The target is an amidohydrolase from Bacteria candidate phyla.

Target sequence, possibly one domain of the protein: MIYLLINAVVHTHDDSLPIAQALAVRDGRIVEVGGSDEILWLREDDYEVIDLDGRTVVPVSGMLAPGKPANFNVLDGENTVEAWLEGVRRMVRP

Starting nanobody (VHH), numbered sequentially along the chain: EVQLVESGGGLVQAGGSLRLSCVASGIIVSKRFLAWYRQPPGNERDWVATIWRDKTVYADSVKGRFTVSRDNAKNTLYLQMNSLEPEDTATYYCWDENTKIWGQGTLVTVSS

Every structure and binding effect described here is computed rather than measured.

The starting nanobody is the first template, the best design so far on which each edit is made. The first mutant carries F33W in CDR1, where the phenylalanine rests against the target's V9, I19, A20 and Q21. The mutant underperforms in silico, and F33 stays. The tryptophan version cannot be placed reliably on the target, so its contacts are unknown. One plausible reading is that the larger indole does not fit the space that a phenyl ring occupies.

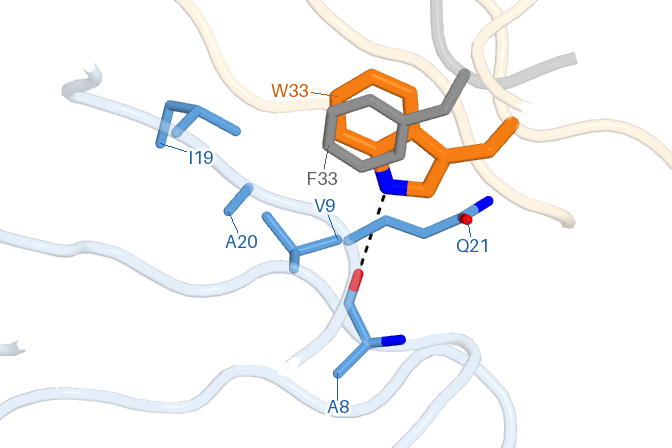
F33W is shown beside target A8, V9, I19, A20 and Q21, with the old side chain gray, the new one orange and target residues blue. Only one of the repeated predictions is pictured each time, with dashes for its possible hydrogen bonds; the text counts only contacts that most of the models share.

F33V puts a small, branched side chain in place of the same ring, which touches target V9 and the I19 to Q21 stretch. The calculation disfavors it, leaving the template unchanged. No dependable binding geometry emerges. Valine is hydrophobic but short, and it probably cannot span the surface that phenylalanine covers.

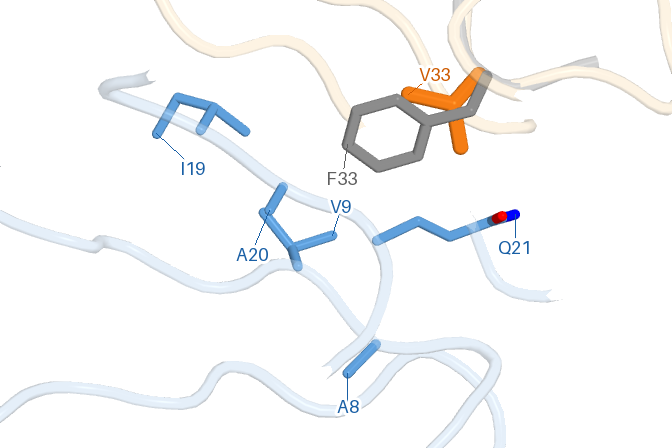
The F33V mutant is laid onto the earlier design's pose, near target V9, I19, A20 and Q21.

In CDR3, E97Q changes a glutamate that lies against target A20, G34 and G35 and hydrogen-bonds to the backbone of Q21 and G35. This edit is predicted to improve binding greatly, and the mutant becomes the template. Q97 keeps the packing and the bond to Q21, but bonds to the backbone of target I19 instead of G35. The binder's neighboring N98 also gains contact with G35. An amide can donate hydrogen bonds as well as accept them, which likely suits this exposed backbone better than a carboxylate does, and it avoids the cost of partly burying a charge.

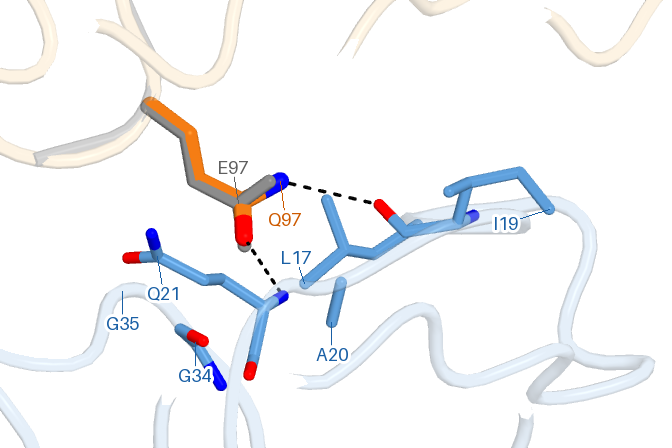
E97Q is shown with target L17, I19, A20, Q21, G34 and G35.

R53E reverses a charge in CDR2. The binder's R53 forms a salt bridge with the target's D53 and a hydrogen bond to that residue's backbone. The mutant falls far short of the template in silico and is set aside. Its position on the target is uncertain, but the chemistry suggests a cause: glutamate cannot replace either interaction and would bring a negative charge toward the aspartate.

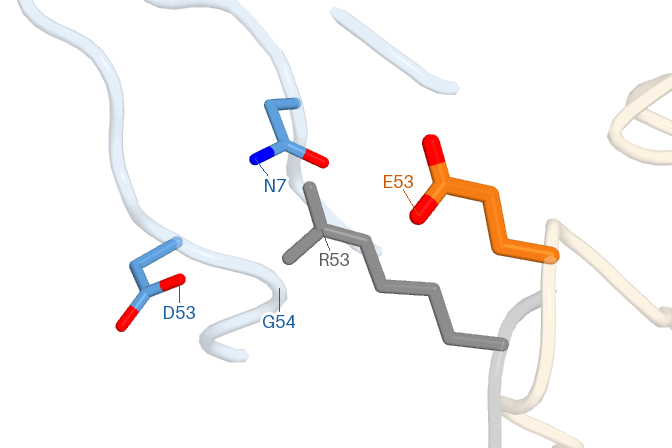
R53E appears alongside target N7, D53 and G54.

With F33P, proline replaces the ring that covers target V9, I19, A20 and Q21. The edit is strongly disfavored by the calculation, and no trustworthy complex is obtained. Proline offers much less surface, restricts the backbone and lacks an amide hydrogen, so it may both remove packing and distort the end of CDR1.

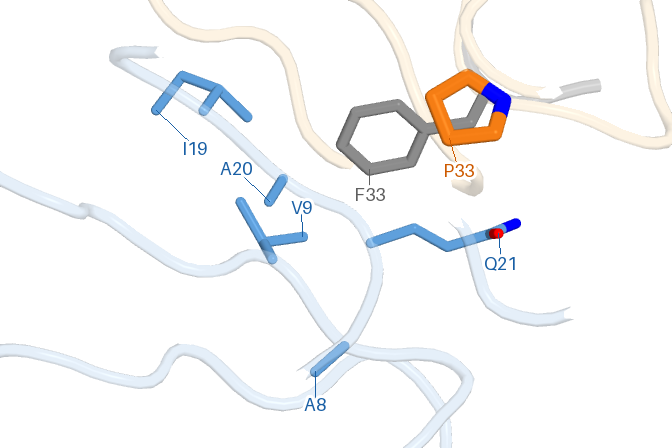
F33P is drawn with target V9, I19, A20 and Q21.

F33W is now made on the template containing Q97, where F33 still meets target V9 and I19 through Q21. It underperforms by a wide margin in silico, again without a reliable placement. The change in CDR3 evidently does not make a bulkier ring acceptable in CDR1.

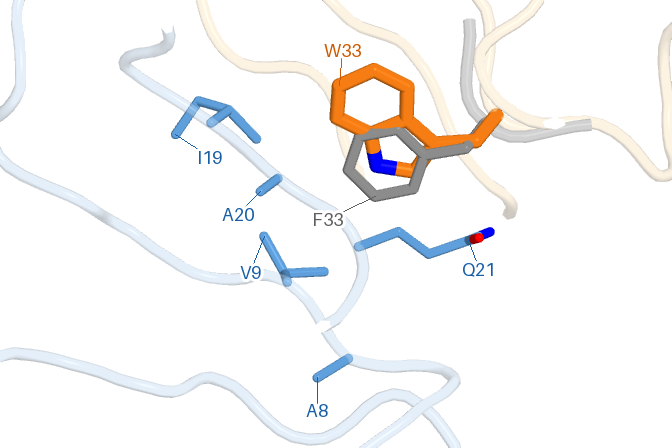
F33W is shown among target A8, V9, I19, A20 and Q21.

W95V alters the CDR3 tryptophan that leans on L17, in a loop of the target. A large loss of binding is predicted, so W95 is retained. The valine's contacts cannot be assigned with confidence. It may be too short to reach the leucine, and removing so large a ring could also change how CDR3 sits against the rest of the nanobody.

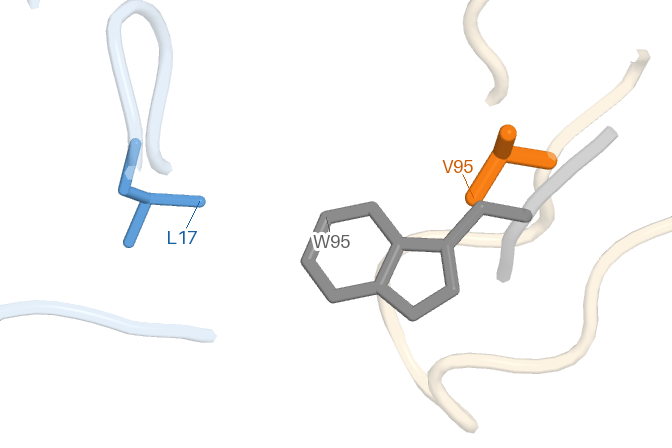
W95V is shown next to target L17.

F33Q offers a flexible, polar side chain to the patch that phenylalanine contacts, target V9, I19, A20 and Q21. The calculation strongly disfavors this mutant and leaves its binding geometry unresolved. The valine, isoleucine and alanine side chains have no hydrogen-bonding groups, so an amide would probably give up water here with little in return.

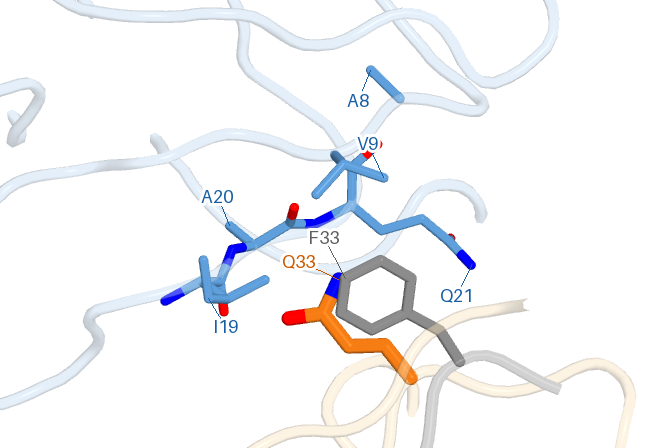
F33Q appears with target V9, I19, A20 and Q21.

In CDR2, W52L exchanges the tryptophan that touches target V9 for an aliphatic residue. The edit is predicted to impair binding severely and is not kept. With no credible arrangement of the complex to inspect, the reason is tentative: leucine preserves hydrophobic character but lacks the reach and flat face of an aromatic ring.

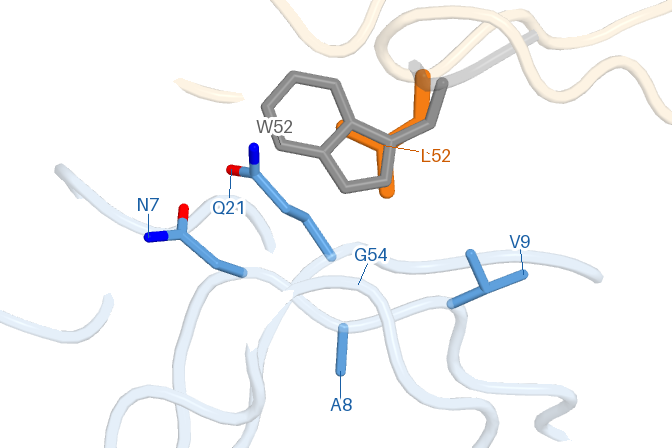
W52L is drawn near target N7, A8, V9, Q21 and G54.

W95M replaces the indole beside target L17 with a long, flexible side chain. In silico, the mutant greatly underperforms the template, and it has no well-defined placement. Methionine reaches farther than valine, so length alone seems insufficient. Both results fit a need for tryptophan's broad, rigid surface.

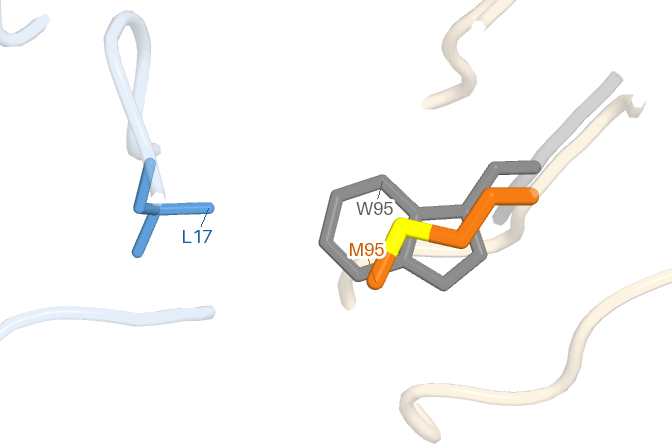
W95M is pictured with target L17.

F33L keeps a sizable hydrophobic residue where phenylalanine lies over target V9 and I19 to Q21. It is heavily disfavored by the calculation, and the template keeps F33. The leucine's contacts remain uncertain. Its branched shape may fit poorly where a flat ring can lie across neighboring residues.

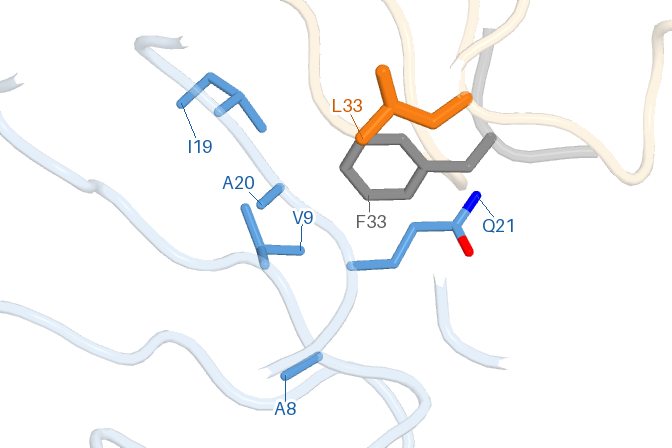
F33L is shown against target V9, I19, A20 and Q21.

W52Y substitutes a phenol for the CDR2 indole that contacts target V9. The mutant outperforms the template in silico and takes its place, carrying Y52 forward with Q97. The tyrosine still touches V9, extends its contacts to target N7, A8 and Q21, and hydrogen-bonds to Q21. The binder's V57 also gains contact with target I19. Read together with the leucine result, this suggests that the site suits an aromatic ring, especially a compact one with a hydroxyl for the polar edge of the patch.

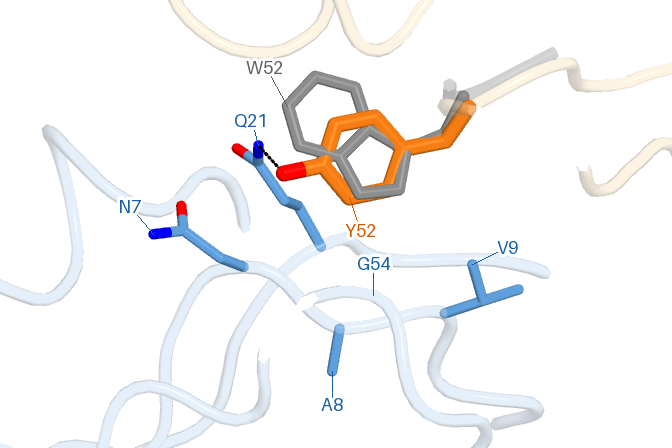
W52Y appears among target N7, A8, V9, Q21 and G54.

K55Q neutralizes a CDR2 lysine that lies along target V9 and hydrogen-bonds to the backbone of target G54. The edit is predicted to impair binding, so K55 remains. Glutamine preserves both interactions and adds a hydrogen bond to target T56, while the binder's N98 loses its packing against target D37. These contacts do not clearly explain the result. The change at N98 may matter, or the positive charge may be useful near an acidic target surface. Either way, an added hydrogen bond does not guarantee a better prediction.

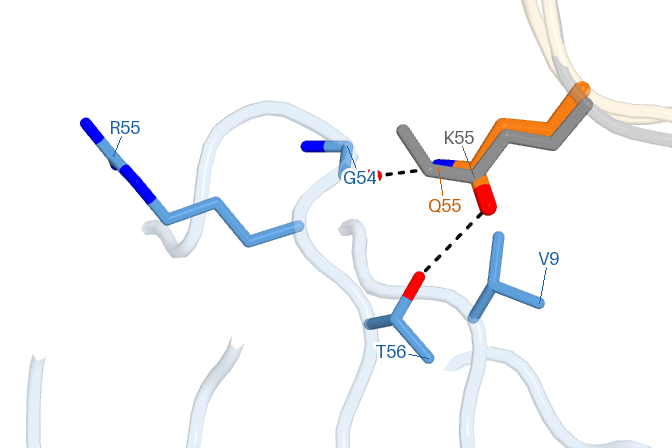
K55Q is drawn with target V9, G54, R55 and T56.

F33L is made on the template containing Y52, which shares target V9 and Q21 with F33. The phenylalanine also still touches target I19 and A20. The calculation once more disfavors leucine by a large margin and yields no convincing complex. The tyrosine's wider contacts apparently cannot make up for losing the phenyl ring.

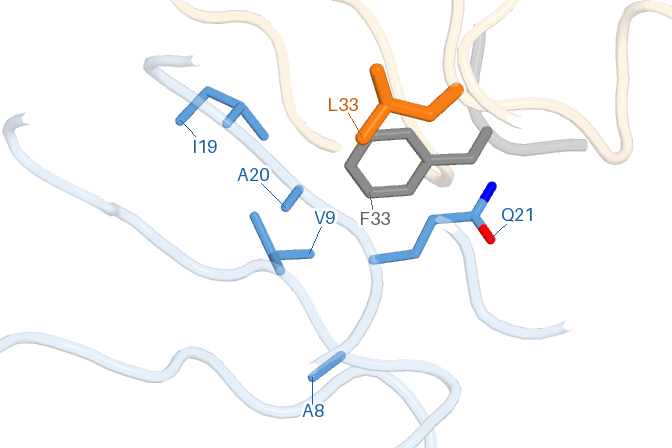
F33L is pictured beside target A8, V9, I19, A20 and Q21.

N98Q lengthens a CDR3 amide by one methylene. The asparagine hydrogen-bonds to target Q21 and to the backbone of S36 and D37, and nestles against G35 and D37. This mutant underperforms badly in silico and is dropped. Q98 touches and hydrogen-bonds to D37 alone. Elsewhere, the binder's W95 loses target L17, and Q97 loses both its bond to the I19 backbone and its contact with A20. The longer side chain probably cannot fit at the start of the target helix without displacing the surrounding part of CDR3.

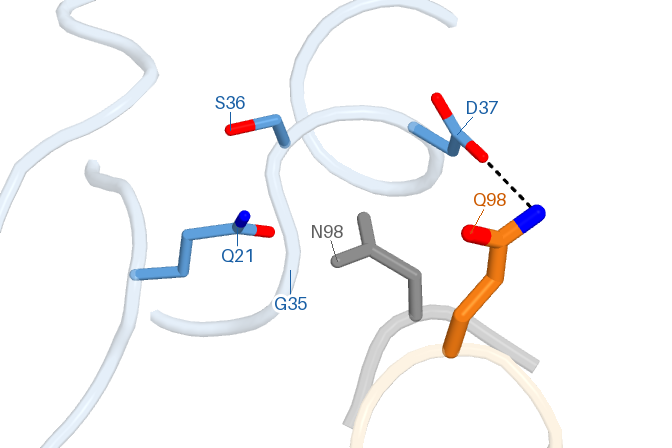
N98Q is shown with target Q21, G35, S36 and D37.

Q97N shortens the CDR3 amide that bonds to the backbone of target I19 and Q21 and sits against A20, G34 and G35. Binding is predicted to be greatly impaired, and Q97 stays. The mutant cannot be positioned with any certainty. Asparagine has the same functional group but likely lacks the reach. Since glutamate has the reach and also fares worse than glutamine, both length and amide chemistry appear to matter.

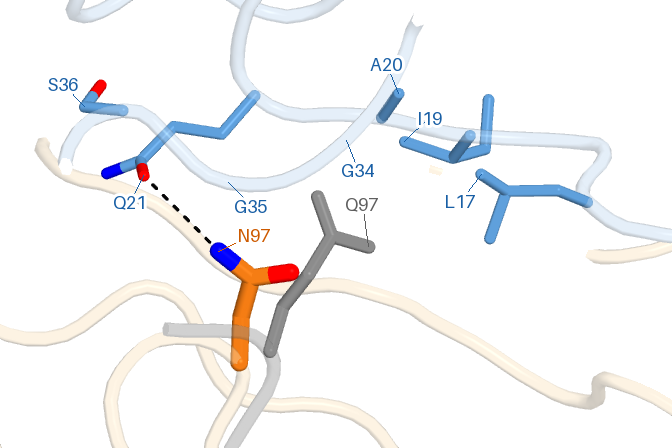
Q97N appears near target I19, A20, Q21, G34 and G35.

The best design overall is W52Y+E97Q. The calculation strongly favors it over the starting nanobody, although its modelled interface is only moderately confident.

Final sequence: EVQLVESGGGLVQAGGSLRLSCVASGIIVSKRFLAWYRQPPGNERDWVATIYRDKTVYADSVKGRFTVSRDNAKNTLYLQMNSLEPEDTATYYCWDQNTKIWGQGTLVTVSS

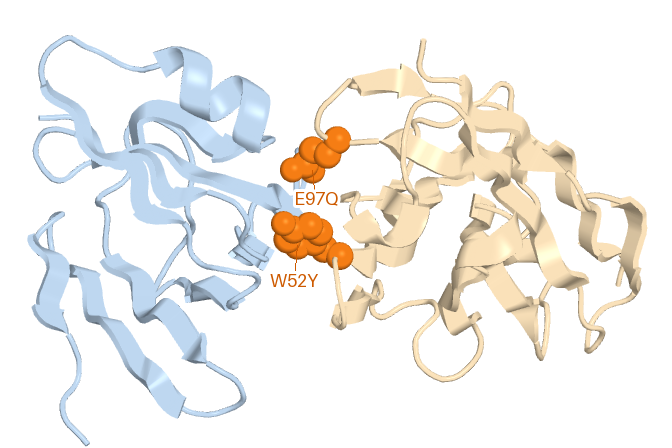
The whole final complex is shown with the target pale blue, the binder pale orange and the side chains from W52Y+E97Q as orange spheres.

Against this target, the predictions favor aromatic residues of particular sizes over the hydrophobic surface. The patch formed by target V9, I19, A20 and Q21 prefers phenylalanine at binder position 33 to every larger, smaller or polar replacement tried. Tyrosine at 52 adds packing and a hydrogen bond at the edge of that patch, and tryptophan at 95 covers target L17. Aliphatic substitutes are disfavored at all three positions. The binder's W47, T50 and V57 also contact target I19 in the model, but their preferences are untested.

The polar contacts call for amides of matched length: glutamine at binder position 97 for the backbone of target I19 and Q21, and asparagine at 98 for the start of the helix at S36 and D37. Shortening the first or lengthening the second carries a large predicted penalty.

Around these positions, the predictions favor keeping positive charge, with binder R53 facing target D53 and K55 near target G54. The binder's K100, though never edited, also forms a modelled salt bridge with target E38. Reversing the charge at binder position 53 is best avoided, as is, to a lesser degree, trading the lysine at 55 for a neutral amide.